The target is the molybdopterin synthase sulfur carrier subunit from Panagrolaimidae.

Target sequence: MTFEVHILLFGSARELAGNDRIKINVKPQTTTAEIVHEISEKYPILKEIAPHCVLAVGERYRHHHERLFLESSTEIALIPPISGG

Starting antibody Fv, with VH and VL each numbered sequentially: VH: QVQLQESGAELVRPGASVKLSCKASGYTFTSSYANWVKQRPGQGLEWIGNINEYYDDTNYNQKFKDKATLTVDKSSNTAYIQLSSPTSEDSAVYYCTRLYKLIEYWGQGTTLTVSA VL: DIQLTQSPALMSASPGEKVTMTCSASSSIDSIYWYQQKPRSSPKPWIYLSSKLASGVPARFSGSGSGTSYSLTISSMEAEDAATYYCQQRKSSPPTFGGGTKLELK

Modelled complex:
Amino acid sequence: MTFEVHILLFGSARELAGNDRIKINVKPQTTTAEIVHEISEKYPILKEIAPHCVLAVGERYRHHHERLFLESSTEIALIPPISGG
Amino acid sequence: QVQLQESGAELVRPGASVKLSCKASGYTFTSSYANWVKQRPGQGLEWIGNINEYYDDTNYNQKFKDKATLTVDKSSNTAYIQLSSPTSEDSAVYYCTRLYKLIEYWGQGTTLTVSA
Amino acid sequence: DIQLTQSPALMSASPGEKVTMTCSASSSIDSIYWYQQKPRSSPKPWIYLSSKLASGVPARFSGSGSGTSYSLTISSMEAEDAATYYCQQRKSSPPTFGGGTKLELK
Repeated sequence: MTFEVHILLFGSARELAGNDRIKINVKPQTTTAEIVHEISEKYPILKEIAPHCVLAVGERYRHHHERLFLESSTEIALIPPISGG
Repeated sequence: QVQLQESGAELVRPGASVKLSCKASGYTFTSSYANWVKQRPGQGLEWIGNINEYYDDTNYNQKFKDKATLTVDKSSNTAYIQLSSPTSEDSAVYYCTRLYKLIEYWGQGTTLTVSA
Repeated sequence: DIQLTQSPALMSASPGEKVTMTCSASSSIDSIYWYQQKPRSSPKPWIYLSSKLASGVPARFSGSGSGTSYSLTISSMEAEDAATYYCQQRKSSPPTFGGGTKLELK
């Protein structure tokens, strides 16, 4: 069973995607790695940057491969590393 | 190269629905979001919303959700904005924009005049 | 909605003069975008991600700032720089624009 969530995009991820958010389908029980993979598969323009971004889920930054329990109201953000250029 | 060509100026009577268009050329896919921006004469800019049919994703500024309807014709790479029940408040220049591979493109603008 | 306040609304500068204009956000944002608009023309992307120059923008332009306070600077005014400049935020939907700073040649 999957449901749609929006991933809020910041910085270079927002600029590459061309929007401040994207839609992906997720399972209620998943991992940060699976979310990054789904983003990379559905939005190829983000494939190079997404593995280097930090996910924030429920207002907490999450570790790579962390297990997550999602609801349709859960806020998810893809935050690229700060870069001087 | 990449160009956004908007439809010509429109003069409409109040209440007469109007549909403006924006054709993108110079790249092979319509994967970018098409944005619409309103500028009233001598005033600032307001984002209306955007659409990407490739990703089945349409987003509206809440202020415009009952005024504007955004659509895309994928085969012609053309985005549309339809304004329902126009009033004098809708008289403005309407821009389409697309952000593709970090480059932001703007159309030349379509002037809409709603007669009194 | 995040409100952007640009200051000053109107300013003049002589050729060679340093120009600085500001854009203040009602709450913290991650970056600012700047546009240049001349009469009867569409806005042109000028500065993106706070400090990066769009293609074709002269090196005399720079952008800086963080949080709620951002600025656009012209190191040495040229006649072609006379225009209206808008800032935009894209952190919170809807994206919003400032009211503009009109820069005139003195």

Every structure and binding outcome here comes from prediction, and none has been measured.

What does VL D30R do to the starting design? In CDR-L1, Asp30 forms a salt bridge with target Arg14 and a hydrogen bond to the backbone of target Gly11. The design is expected to be a weaker binder and is set aside. It yields no reliable pose, so its contacts are unknown, but placing a positive charge beside Arg14 probably turns attraction into repulsion.

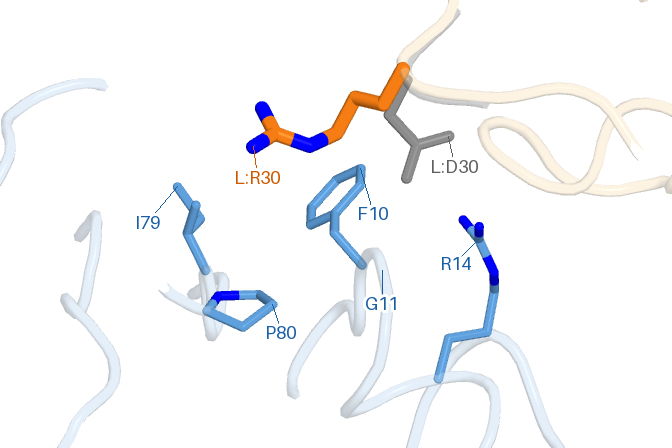
VL D30R, laid onto the earlier pose near target Phe10, Gly11 and Arg14, with the old side chain gray, the new one orange and target residues blue. Only one of the repeated predictions is pictured each time, with dashes for its possible hydrogen bonds; the description keeps to bonds found in a majority of the models.

How does VH Y33P fare, given that this CDR-H1 tyrosine rests against target Asn19? It underperforms in silico, and the complex cannot be modelled with confidence. Proline lacks both the aromatic ring and a backbone NH, and either loss could matter.

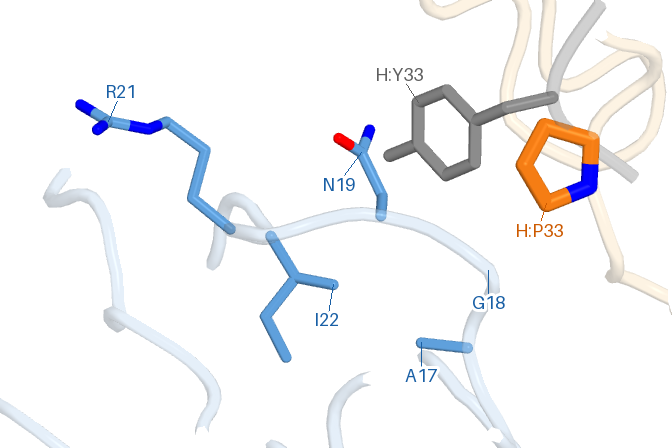
VH Y33P beside target Ala17, Gly18 and Asn19.

What if the same tyrosine against target Asn19 undergoes VH Y33R? This is a predicted loss, again without a dependable pose, so the starting design remains the running best. Arginine keeps the backbone NH, which suggests that both substitutes miss the flat ring lying against the target loop.

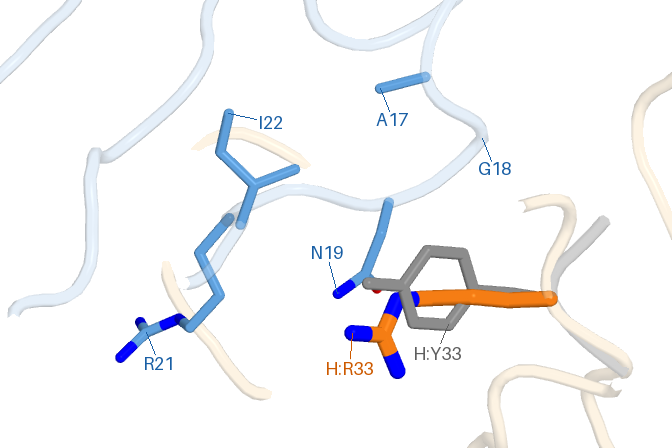
VH Y33R, laid onto the earlier pose near target Ala17, Gly18 and Asn19.

What follows from VL P95Y, at a CDR-L3 proline with no consistent target contact? The edit is expected to enhance affinity, and the design becomes the running best. Tyr95 hydrogen bonds to target Asn19 and Asp20, including the Asp20 backbone, and packs against Asp20. A long side chain with a hydroxyl tip appears well suited to reaching this polar loop.

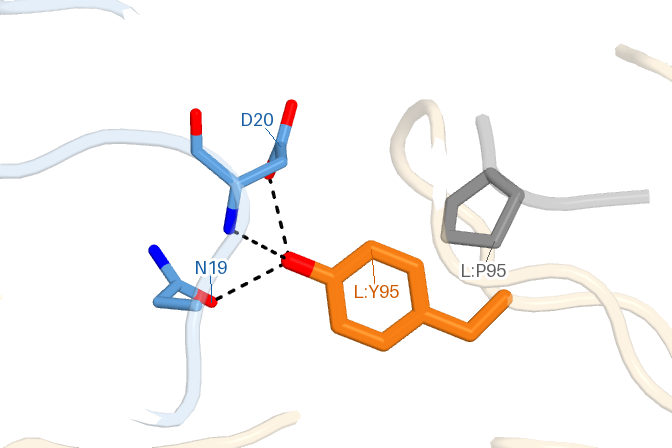
VL P95Y with target Asn19 and Asp20.

In CDR-L1, VL Tyr33 packs against target Glu15 and hydrogen bonds to it, so how does VL Y33R compare? The design outperforms the running best in silico, and the edit is carried forward. Arg33 makes a salt bridge with Glu15, while VL Arg90 gives up its own. With one bridge traded for another, the benefit may lie in the new geometry or in removing the tyrosine ring.

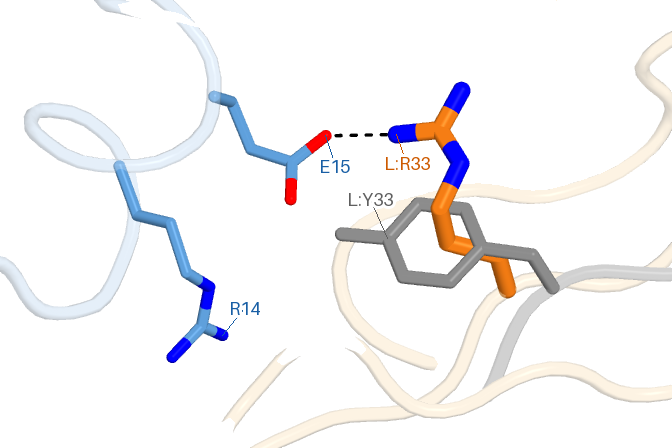
VL Y33R with target Arg14 and Glu15.

What happens when VL Y95L replaces the tyrosine that hydrogen bonds to target Asn19 and Asp20? The calculation disfavors it, and Tyr95 stays. Leu95 makes no lasting contact with the target, presumably because it is shorter and has no polar group to offer.

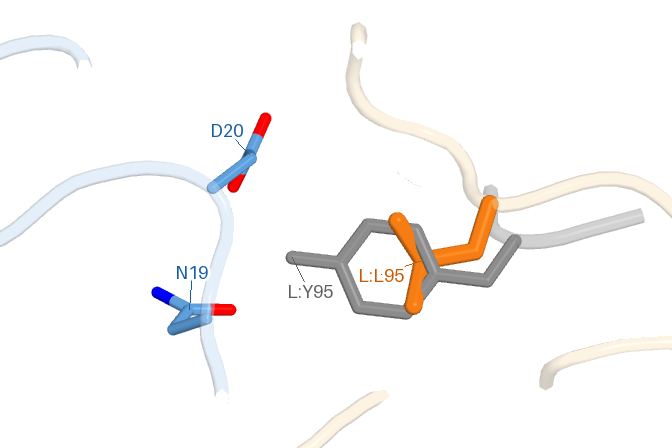
VL Y95L near target Asn19 and Asp20.

How does VH Y55W affect CDR-H2, where Tyr55 lies against target Lys42 and Tyr43 and hydrogen bonds to the Lys42 backbone? Predicted affinity is essentially unchanged, so the running best stands. Trp55 reproduces the same contacts. Either aromatic residue can supply a flat face and a hydrogen bond donor, and the larger ring seems to add nothing.

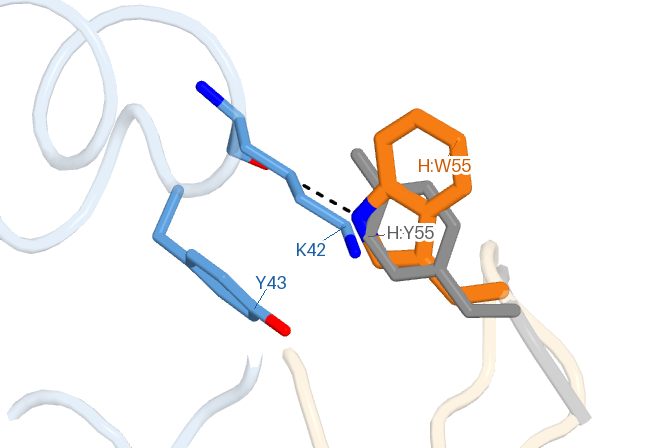
VH Y55W with target Lys42 and Tyr43.

What comes of VH L99F, at a CDR-H3 leucine that only grazes target Glu15 and Gly18? The calculation finds little difference, and the edit is not kept. Phe99 packs against Gly18. VH Thr30 gains packing and a backbone hydrogen bond with target Ile45, and VH Tyr33 a backbone hydrogen bond with target Ala17, but VL Ser31 loses its hydrogen bond to target Arg14. These changes may offset one another.

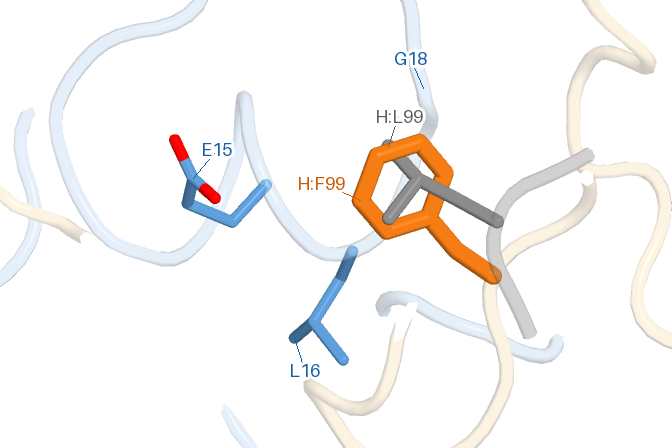
VH L99F with target Glu15, Leu16 and Gly18.

Where does VL Y95I leave the design, given the tyrosine's hydrogen bonds to target Asn19 and Asp20? It is expected to be a much weaker binder and is discarded. Ile95 has no stable target contact, and a new backbone hydrogen bond between VL Ser93 and Asp20 does not compensate. Like proline and leucine, isoleucine probably lacks the reach and polarity needed here, though the contacts do not explain why it falls so far.

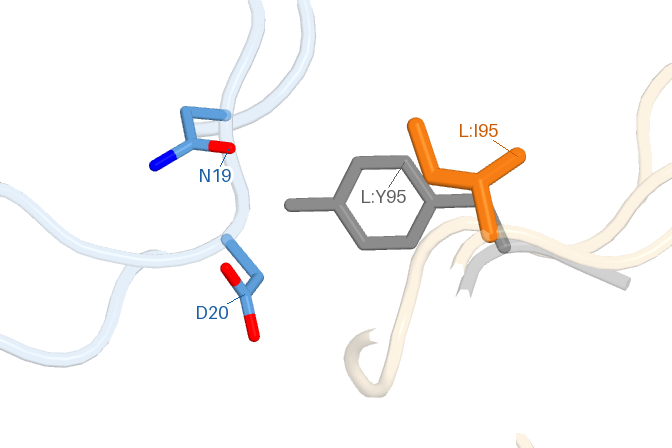
VL Y95I near target Asn19 and Asp20.

What is the effect of VL S92P, at a CDR-L3 serine in marginal contact with target Asp20? It is expected to reduce affinity, so Ser92 remains. Pro92 touches Asp20 just as lightly, leaving the contacts with no explanation to offer. Proline may restrict the shape of the loop that carries VL Tyr95.

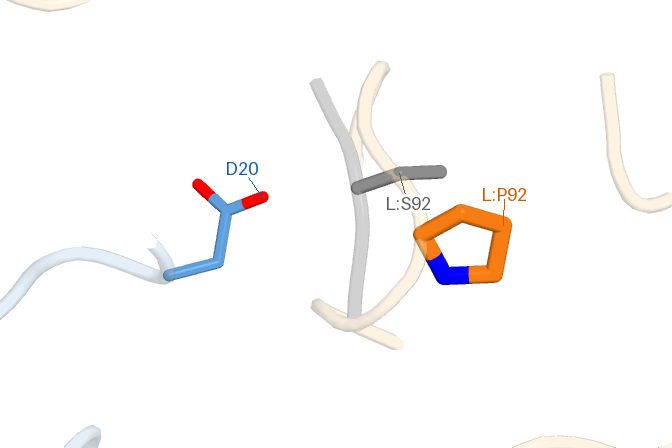
VL S92P near target Asp20.

How does VH L99N compare with the leucine that brushes target Glu15 and Gly18? The result is a predicted gain and a new running best. Asn99 lightly touches target Glu15 through Gly18, as well as Ile45. VH Thr30 gains packing and a backbone hydrogen bond with Ile45, and VH Ser32 packs against target Ala17. Meanwhile, VH Leu102 loses its packing on Glu15 and VL Ser31 its hydrogen bond to target Arg14. Phenylalanine brought similar Thr30 contacts without a benefit, so a small polar amide may simply fit better beside the backbone at the end of this helix.

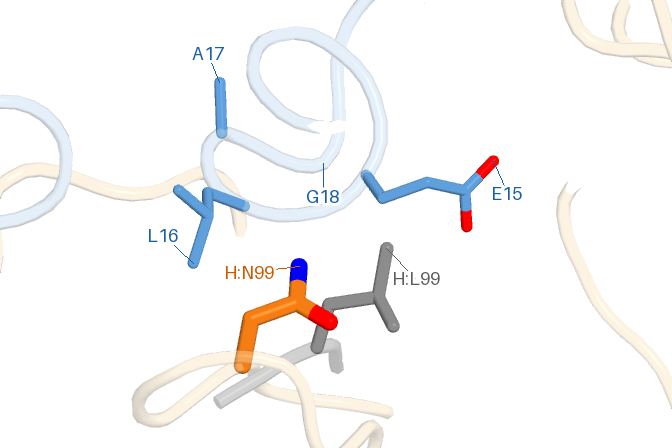
VH L99N with target Glu15, Leu16, Ala17 and Gly18.

What does VL L49V change in CDR-L2, where Leu49 packs against target Gly11 and Glu15? This design underperforms in silico and is dropped. Val49 touches the same two residues, so the reason is not evident from the contacts. Its shorter, branched side chain may fill the space less snugly.

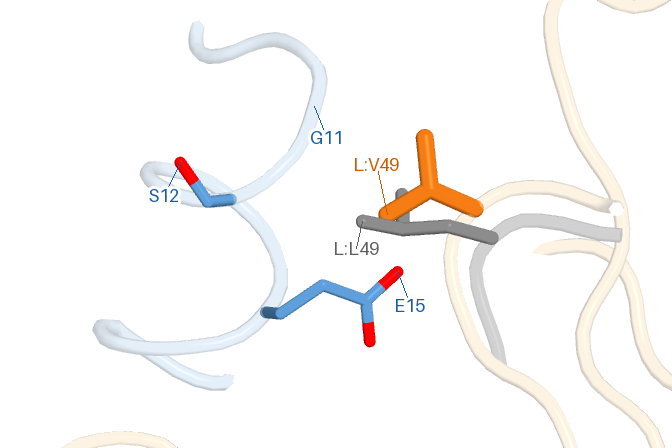
VL L49V with target Gly11, Ser12 and Glu15.

What happens with VL D30Y, at the aspartate that forms a salt bridge with target Arg14? The predicted loss is large, and Asp30 stays. Tyr30 packs against target Phe10 and Arg14, and VL Arg90 gains a backbone hydrogen bond with Arg14, but the salt bridge disappears, as does the packing of VH Tyr33 on target Gly18. Together with the arginine result, this suggests that negative charge matters more here than added surface.

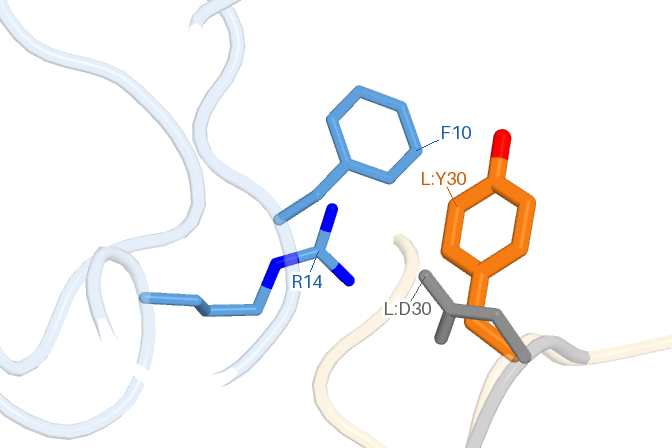
VL D30Y with target Phe10 and Arg14.

How does VL R33G fare, when Arg33 both packs against target Glu15 and forms a salt bridge with it? The design is expected to bind about as well as the running best, which keeps Arg33. Gly33 makes no regular target contact. VH Leu102 gains packing on target Ser12, VH Ser32 loses packing on target Ile45, and VH Glu104 comes close to the like-charged Glu15. The salt bridge thus looks dispensable, and the earlier predicted gain may owe more to removing tyrosine, although VH position 99 has changed in between.

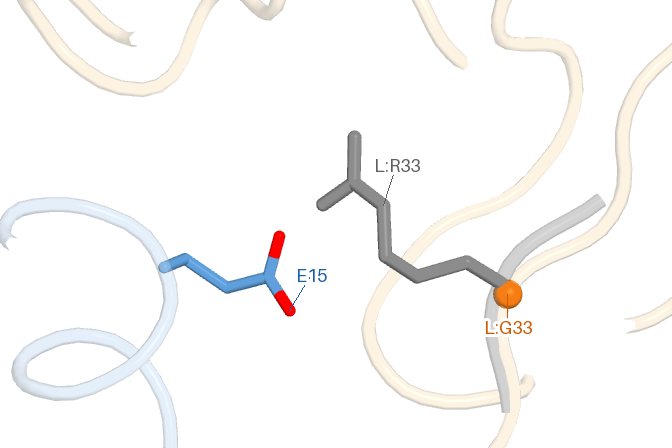
VL R33G near target Glu15.

What does VL R90N do in CDR-L3, where Arg90 now only skims target Arg14, Gly18 and Asp20? The calculation favors this design, which becomes the running best. Asn90 hydrogen bonds to target Arg14 and Glu15 and packs against Arg14. VH Leu102 gains packing on target Ser12 and Glu15, while VH Ser32 loses packing on target Ile45 and VL Tyr95 on target Asn19. A neutral amide can both donate and accept hydrogen bonds, which likely suits these opposite charges better than a second arginine beside Arg14.

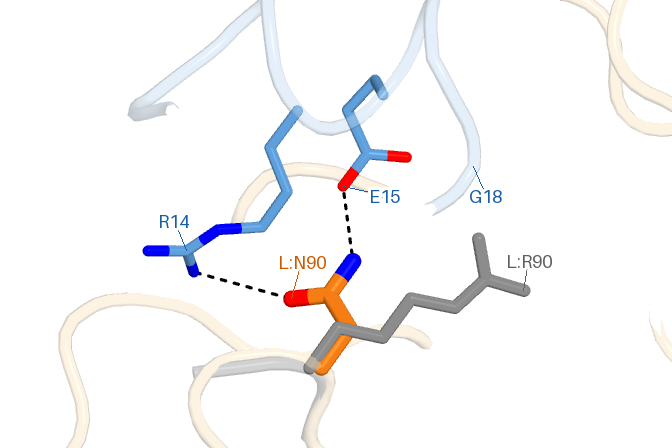
VL R90N with target Arg14, Glu15 and Gly18.

What results from VH T30W, at a CDR-H1 threonine that packs against target Ile45 and shares a backbone-to-backbone hydrogen bond with it? Expected affinity stays about level, and Thr30 is retained. Trp30 keeps both interactions. The hydrogen bond needs no particular side chain, which may be why the extra bulk makes so little difference.

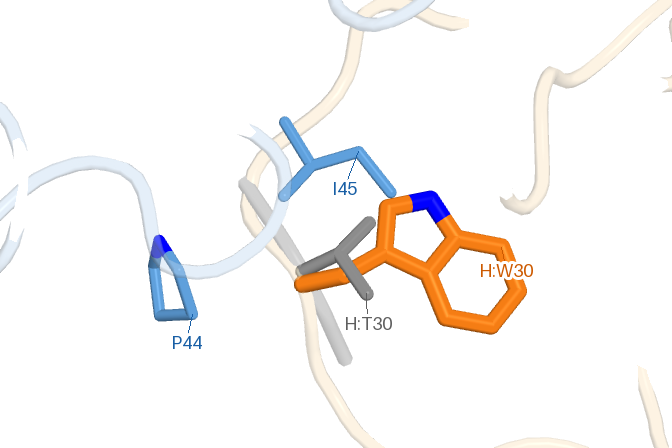
VH T30W with target Pro44 and Ile45.

The best design overall carries VH L99N with VL Y33R, R90N and P95Y. It has a confidently modelled interface and is expected to be a much stronger binder than the starting design.

Final sequence: VH: QVQLQESGAELVRPGASVKLSCKASGYTFTSSYANWVKQRPGQGLEWIGNINEYYDDTNYNQKFKDKATLTVDKSSNTAYIQLSSPTSEDSAVYYCTRNYKLIEYWGQGTTLTVSA VL: DIQLTQSPALMSASPGEKVTMTCSASSSIDSIRWYQQKPRSSPKPWIYLSSKLASGVPARFSGSGSGTSYSLTISSMEAEDAATYYCQQNKSSPYTFGGGTKLELK

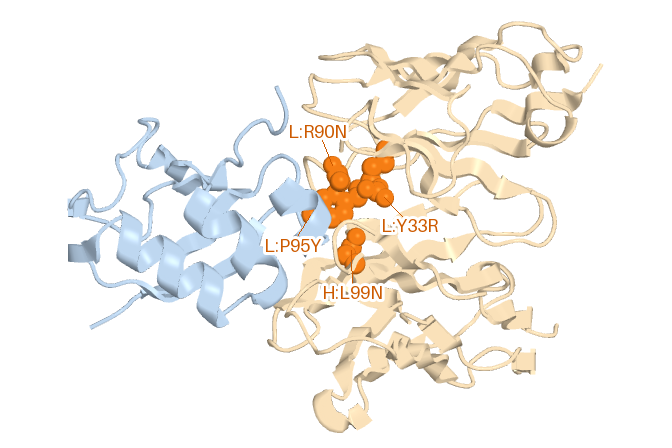
The whole final complex, with the target pale blue, the binder pale orange and the side chains that differ from the start as orange spheres.

The predictions favor a binder that meets the target's helical Arg14 and Glu15 with complementary polar groups. Aspartate at VL 30 pairs with Arg14, and asparagine at VL 90 hydrogen bonds to both. Arginine at VL 33 pairs with Glu15, although glycine does about as well. Leucines at VL 49 and VH 102 supply packing around Glu15, and asparagine at VH 99, which hydrogen bonds to the Glu15 backbone in the final model, is preferred to leucine.

At the target loop from Gly18 to Asp20, the calculations favor tyrosine on both chains: VH Tyr33 for packing and a backbone hydrogen bond to neighboring Ala17, and VL Tyr95 for hydrogen bonds to Asn19 and Asp20. VH Asn35 and Asn50 also hydrogen bond to this loop, and VH Asp57 pairs with target Lys23, though none of these three was varied. The target patch around Lys42, Tyr43 and Ile45 appears more tolerant, taking tyrosine or tryptophan at VH 55 and threonine or tryptophan at VH 30.

The predictions argue against arginine or tyrosine at VL 30, aliphatic side chains at VL 95, proline or arginine at VH 33, proline at VL 92 and shortening VL Leu49 to valine. Extra bulk alone brings no predicted gain at VH 30, 55 or 99, whereas well-placed hydrogen bonding groups facing target Arg14 through Asp20 are repeatedly favored.